# Recognition of futalosine hydrolase by a helical minibinder

On futalosine hydrolase from Bacillota, the surface covered by this 93-residue minibinder centres on the end of a helix and the loop that follows, where aromatic side chains flank a proline. Another helix lies alongside, and charged and polar residues line the rim. All structures and outcomes here come from computation, not from measurement.

Target sequence: MSGGKGLSLEKNMDFRYTRKGTTYIRRSWHISMFNQQKVLIATSVTAEQKAIQAGLGRDAQVDVMTIGVGPMSAAAYTAKALASKDYDLVISMGIAGGFKGKAAVESLVVADALIAADLGAESSDGFLPLDDLGFGSIYLRPDQEMVEQVVSTLFAAYPFVHQGAILTRATVTGTEQTASRLIKRYPDAVAEAMEGFGVGTAAKAFGVPFLEIRSISNEVGPRNREAWKLKESLSLLTKVSSVLWRDYT

Starting binder sequence: MSAEEKFEKLSEEARKFLEELLEDVEKEAEKAGFKIEELEKMSFEELIKDPRGGKLAEVIKEYAKKVGYALDEKVLEKKASRMFKNAIRVLRQ

This is the structural model for those sequences.
């Protein structure tokens, strides 16, 4: 028997749009990829936990946990949760920085790759990622079909959604020079956060599928917290959870 | 403007963007003689190469530019390709 969950087709809720002054009702088939699934959502801080929880209905089989900030805490506490309870899916979810030209502030990102951007070796010729050394991989890849389904579902409710690689960094990027070097090294990267690879590592160790979904609160580069769209980005996390678990609201 | 008012405006902008995108895609597909079922089976690259597909591909690229600033053409084409796939999926539903 496959360890994956099959897709289920059910009549989705109707949505409305207006064209030439006429309002239309368009019916859609809702793909309930999370129907009957026990999901762990790993987030960093209470503000994110509360925002995500606010979009979930009382009957959703979703545990939303803070697992701390950074890849080490994320891996340890996600693994602790997975050791204590069976889950069908783990999602790393929270706010993140978007790379200029890749994912704008107030957009959503669904990772198709998680990259341990700091894992490697220094050399006289610069940083050497660990997989260039042939001794491991700095990549974790979610199930690509699941990624595409999540993107499609989110797009139907909020079209400012991107798919691409999310970097896991132990140090938040704070300069334009570092941001430029990261994009040169990882040209498929669209966002930067601190937890995804840690959550994914724990999930992989337990044989549990994983995803990472981020709401973009700021541009990667010089620190300018006054320009951060924190409340808007938290509200988008509420929207993500309400959309992905809409049949449980 | 409060954060709640800013988020409400953002939500309205997102809804309007989606409505306009779907309307324009459906209109240009009909004009070009595409059925939506046919488009669902096509990649964006195949759309560009199809003799009927030029205007529809142009419309989708225009919307992709509006979603986010693209620093080069390859990034824009990836965004447009994903937008095409997602828009058709919504229209098929």
């Amino acid at each position: 028997m496959s360890g994956g969950k099959g897709l289920s087709l059910e009549k989705n809720m109707d949505f409305r749009y207006t064209r030439k002054g006429t309002t239309y009702i368009r019916r859609s088939w809702h793909i309930s990829m999370f129907n009957q699934q026990k999901v762990l959502i790993a987030t960093s801080v209470t503000a994110e936990q509360k925002a995500i929880q606010a979009g979930l209905g009382r009957d959703a089989q979703v545990d939303v946990m803070t697992i701390g900030v950074g890849p080490m805490s994320a891996a340890a506490y996600t693994a602790k949760a997975l050791a204590s309870k069976d889950y069908d899916l783990v999602i790393s979810m929270g706010i993140a920085g978007g790379f200029k030209g890749k994912a704008a502030v107030e957009s959503l990102v669904v990772a198709d790759a998680l990259i341990a951007a700091d894992l490697g070796a220094e050399s006289s010729d610069g940083f050497l990622p660990l997989d260039d050394l042939g001794f491991g991989s700095i990549y974790l890849r979610p199930d690509q079909e699941m990624v595409e389904q999540v993107v499609s579902t989110l797009f139907a409710a909020y079209p400012f959604v991107h798919q691409g690689a999310i970097l896991t960094r132990a140090t938040v990027t704070g300069t334009e020079q570092t941001a430029s070097r990261l994009i040169k090294r990882y040209p498929d990267a669209v966002a930067e956060a601190m937890e995804g690879f840690g959550v994914g590592t724990a999930a992989k160790a337990f044989g549990v599928p994983f995803l990472e979904i981020r709401s973009i609160s700021n541009e990667v580069g010089p620190r300018n917290r006054e320009a951060w769209k924190l409340k808007e980005s938290l509200s988008l996390l509420t929207k993500v959870s309400s959309v992905l678990w809409r049949d449980y609201t | 403007m409060s954060a709640e008012e800013k988020f409400e405006k953002l939500s309205e902008e997102a809804r309007k963007f989606l409505e306009e995108l779907l309307e324009d895609v459906e209109k240009e597909a009909e004009k070009a003689g595409f059925k939506i079922e046919e488009l669902e089976k096509m990649s964006f690259e195949e759309l560009i190469k199809d003799p009927r597909g030029g205007k529809l591909a142009e419309v989708i690229k225009e919307y992709a530019k509006k979603v986010g600033y693209a620093l080069d053409e390859k990034v824009l084409e990836k965004k447009a390709s994903r937008m095409f796939k997602n828009a058709i999926r919504v229209l098929r539903q």

Binder helix 1 crosses target Phe155, Tyr158, Pro159 and Phe160, while helix 5 reaches from target Lys102 to Ala156. Each variant is compared with the parent sequence, meaning the best design up to that point.

## E26L with M83F

Combining E26L in helix 1 with M83F in helix 5 has a negative predicted effect. Binder Glu26 forms a salt bridge with target Arg19, which leucine exchanges for packing against Tyr17, Arg19 and Tyr24. Binder Phe83, like the methionine, only grazes target Phe155, and also brushes Pro159. Elsewhere, binder Glu30 takes over the salt bridge and Lys79 loses its hydrogen bonds. Neither mutation can be blamed separately.

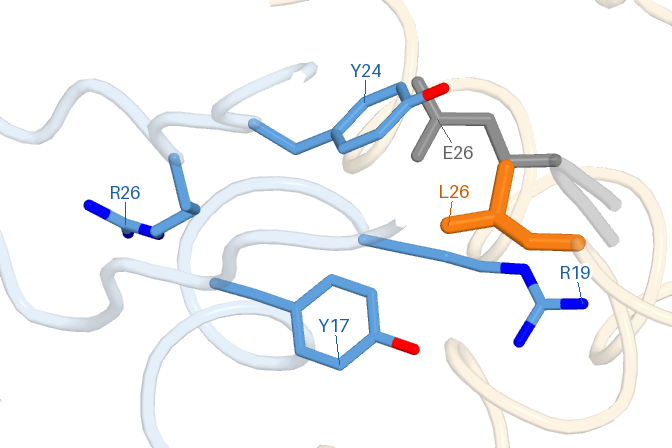
E26L, with the old side chain in gray, the new one in orange, and target Tyr17, Arg19, Tyr24 and Arg26 in blue. Only one of the repeated predictions is pictured each time, with dashes for its possible hydrogen bonds; the text goes by what most predictions agree on, which may be fewer bonds.

## N86Q

In helix 5, N86Q is predicted to be damaging. Binder Asn86 rests on target Phe155; glutamine keeps that contact and adds packing and a hydrogen bond with Ser152. The contacts do not explain the decline, although a new hydrogen bond need not repay the cost of ordering a longer side chain.

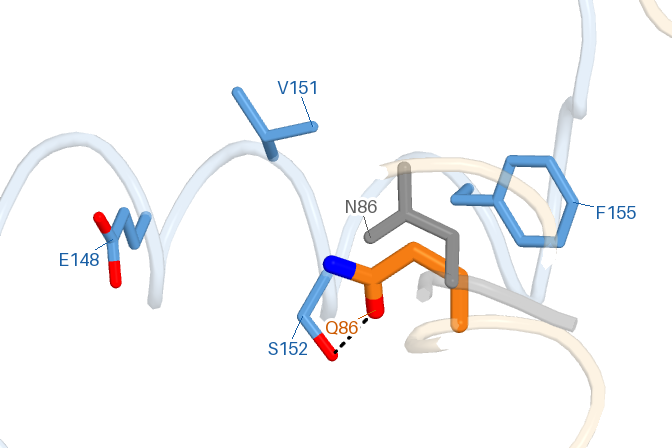
N86Q beside target Glu148, Val151, Ser152 and Phe155.

## V90L

The predicted effect of V90L, near the end of helix 5, is negative. Both side chains lie against target Phe155 and Ala156, and binder Lys6 even gains a salt bridge with target Glu232. Leucine finds no new partner, so its extra bulk may simply fit less well.

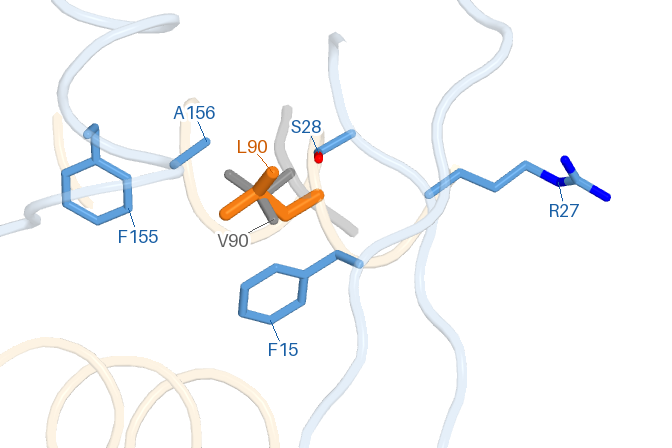
V90L with target Phe155, Ala156 and nearby residues.

## F17Y

Adding a hydroxyl to helix 1 through F17Y is predicted to be damaging. Tyrosine covers target Pro159 and Phe160 just as binder Phe17 does. A plausible inference is that the polar group sits poorly beside these nonpolar rings, where it gains no hydrogen bond to the target.

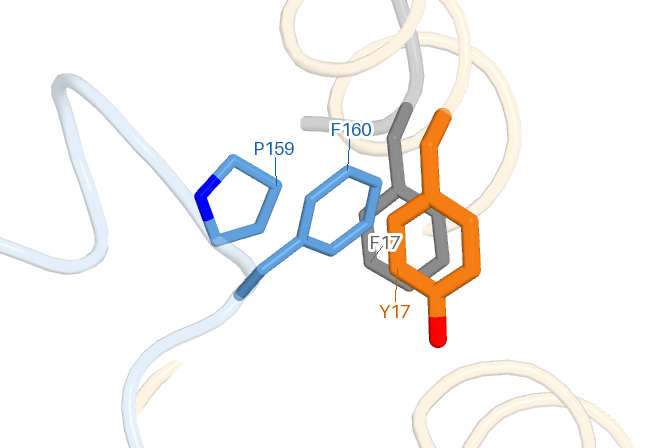
F17Y opposite target Pro159 and Phe160.

## F17N

At the same position, F17N has a strongly negative predicted effect. The parent's phenyl ring meets target Pro159 and Phe160, whereas the variant cannot be placed reliably on the target. A small polar amide probably cannot replace that broad hydrophobic surface.

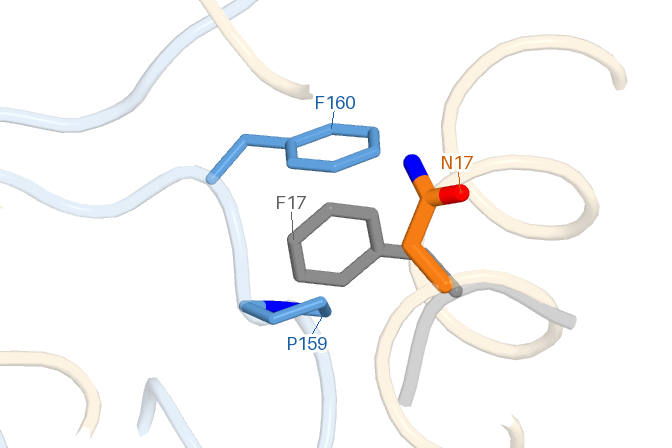
F17N laid onto the parent's pose, with target Pro159 and Phe160.

## K79H

K79H, in helix 5, is predicted to be tolerated, with no clear change, and the parent sequence stays. Binder Lys79 donates hydrogen bonds to target His162 and the backbone of Lys102; histidine only skims His162. The salt bridge from binder Lys85 to target Glu148 also disappears. These polar links may contribute little overall, perhaps because water competes for them.

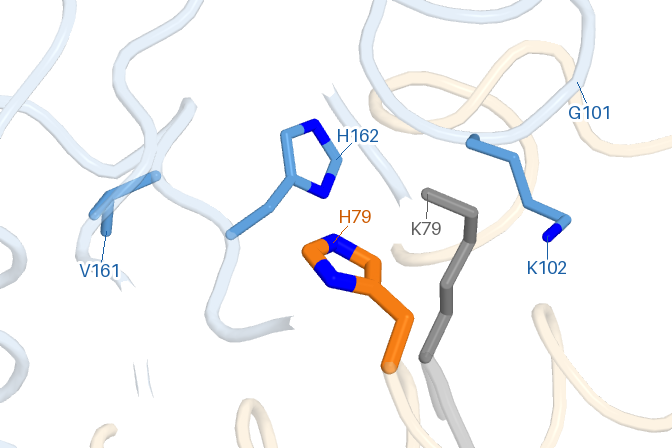
K79H near target Gly101, Lys102, Val161 and His162.

## R82S

For R82S, also in helix 5, the predicted effect is positive, and the variant becomes the parent sequence. Binder Arg82 lies along target Gln163 and hydrogen-bonds to it, while serine makes only glancing contact with Val151. Contacts alone do not account for the gain. Possibly, confining and partly dehydrating the long, charged arginine costs more than its interactions return.

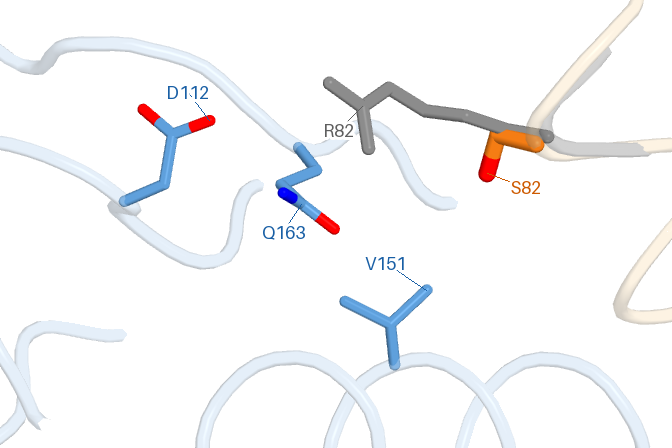
R82S with target Asp112, Val151 and Gln163.

## A14P with F17A

Together, A14P and F17A are predicted to be severely damaging. In the parent, binder Ala14 nestles against target Tyr158, Pro159 and Phe160, with Phe17 sharing the last two. No dependable pose emerges for the variant. Proline may distort helix 1 and alanine removes the aromatic ring, but their effects are not separated.

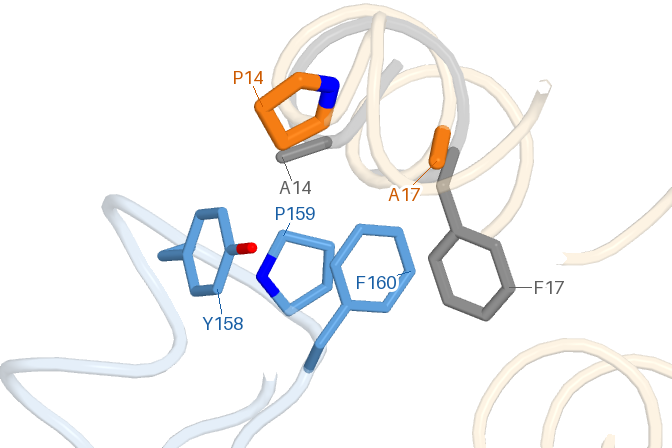
A14P and F17A facing target Tyr158, Pro159 and Phe160.

## F17M with R89K

Pairing F17M in helix 1 with R89K in helix 5 gives a large negative predicted effect. Methionine still reaches target Pro159 and Phe160, and lysine settles against target Ser152, which the arginine only brushes. However, binder Lys6 loses contact with target Glu232, and binder Val67 with target His162. A need for phenylalanine would fit the other position 17 variants, though R89K may contribute.

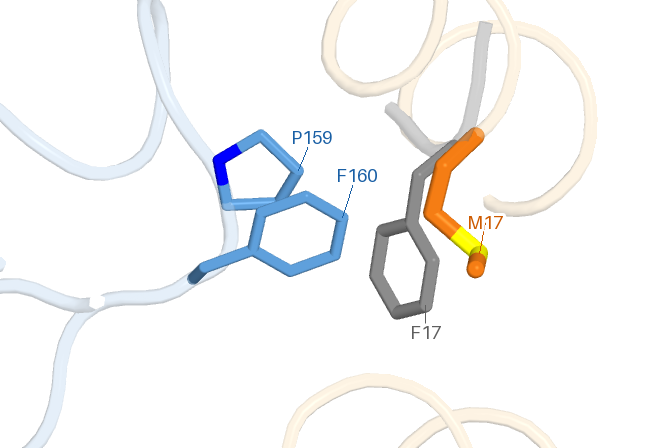
F17M against target Pro159 and Phe160.

## A70P

The loop mutation A70P is predicted to be neutral and is not adopted here. Binder Ala70 has no persistent contact with the target, and proline merely grazes target Gly101. The loop apparently accommodates a more restricted backbone.

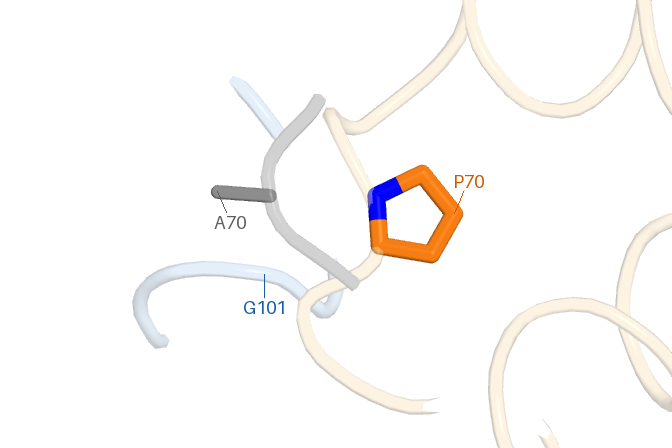
A70P near target Gly101, with the old binder laid onto the new pose.

## E19Y with V67Q

E19Y in helix 1 and V67Q in helix 4 are jointly predicted to be damaging. Binder Glu19 scarcely meets target Thr18, whereas tyrosine lies against Phe15 and Tyr17. Binder Val67 contacts target Phe160 and His162; glutamine keeps the former, loses the latter and hydrogen-bonds to the Pro159 backbone. Placing an amide on this hydrophobic patch may be costly, but either mutation could be responsible.

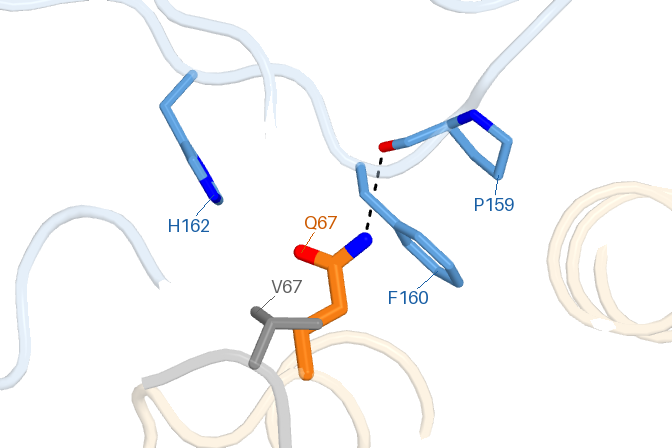
V67Q beside target Pro159, Phe160 and His162.

## L10R with L18E

The predicted effect of L10R with L18E, both in helix 1, is sharply negative. Binder Leu10 sits against target Glu106 and Tyr158, and Leu18 against target Phe155 and Pro159. The variant yields no trustworthy bound arrangement. Burying charges in place of leucines is a likely penalty, although the share of each is unknown.

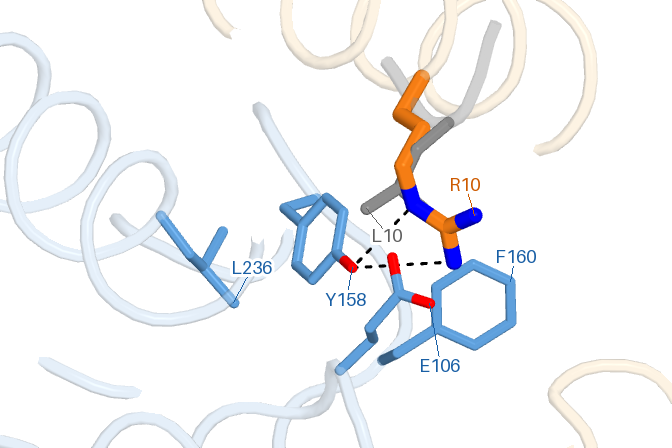
L10R among target Glu106, Tyr158, Phe160 and Leu236.

## Y69K with A70P

Y69K combined with A70P is predicted to be advantageous, and both loop mutations join R82S in the parent sequence. Binder residue 69 only skims target Gly101, whether tyrosine or lysine, and Pro70 adds a similarly faint contact, so the contacts offer little explanation. Because A70P alone is neutral in the same parent, the gain appears to require Y69K, either by itself or in cooperation with the proline.

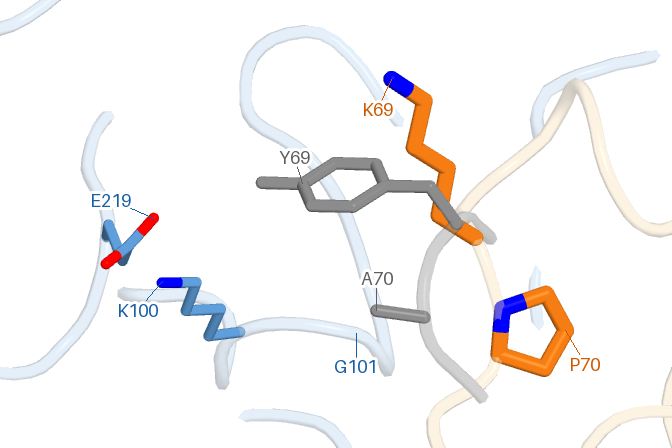
Y69K and A70P with target Lys100, Gly101 and Glu219.

## F7R

Near the start of helix 1, F7R has a negative predicted effect. Binder Phe7 spans target Ser235 and Leu236, but arginine retains only Ser235, and binder Ala3 loses touch with target Lys231. The ring's hydrophobic contact with leucine probably helps seat this end of the helix.

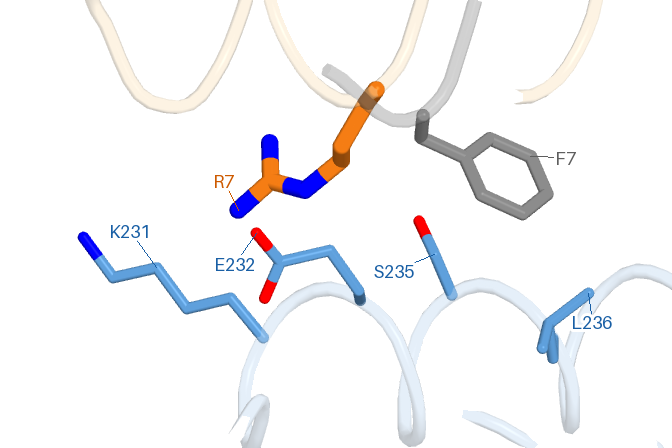
F7R alongside target Lys231, Glu232, Ser235 and Leu236.

## L18P

L18P is predicted to be highly damaging. Binder Leu18 fits against target Phe155, Ala156 and Pro159, while the variant's placement is uncertain. Proline lacks both leucine's reach and a backbone amide hydrogen, so it may disrupt the packing and helix 1 at once.

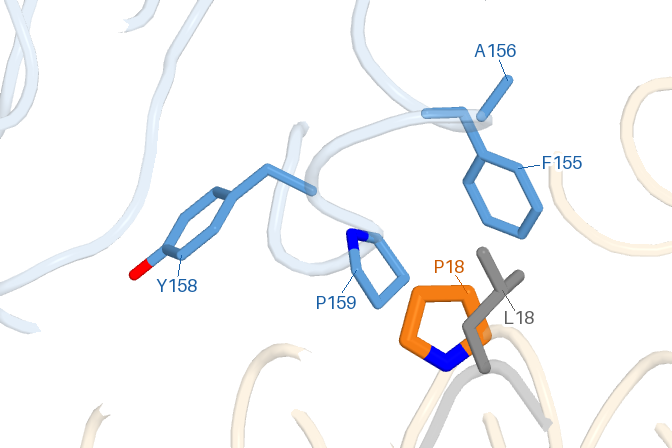
L18P laid onto the parent's pose, with target Phe155, Ala156, Tyr158 and Pro159.

## What the target asks of a binder

The best design carries R82S, Y69K and A70P. Their combined predicted effect relative to the start is strongly positive, and the interface is modelled with confidence.

Final binder sequence: MSAEEKFEKLSEEARKFLEELLEDVEKEAEKAGFKIEELEKMSFEELIKDPRGGKLAEVIKEYAKKVGKPLDEKVLEKKASSMFKNAIRVLRQ

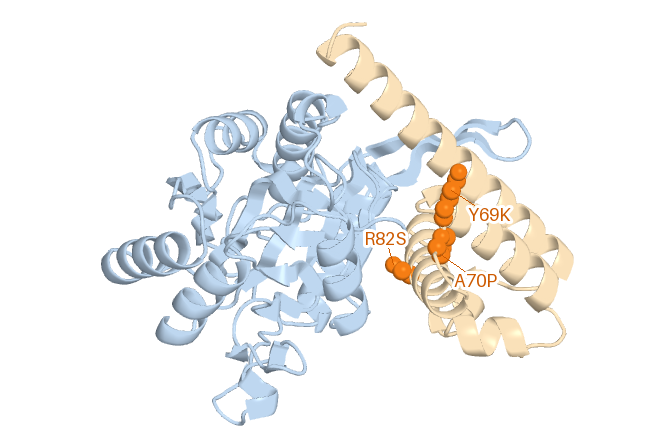
The final complex, with the target pale blue, the binder pale orange, and the side chains changed by R82S, Y69K and A70P as orange spheres.

The predictions favor an intact, nonpolar face on binder helix 1, with Leu10, Ala14, Phe17 and Leu18 covering the target patch from Phe155 to Phe160, and binder Phe7 reaching target Leu236. Single mutations support phenylalanine at 7 and 17 and leucine over proline at 18; the evidence for positions 10 and 14, and for valine at 67, comes from paired changes.

On binder helix 5, the predictions favor compact side chains: serine at 82, asparagine at 86 and valine at 90. Position 79 accepts lysine or histidine, and the preceding loop does best with Lys69 and Pro70 together. They argue against proline or charge on the hydrophobic face of helix 1, against lengthening residues 86 and 90, and against assuming that an added hydrogen bond will improve the interface.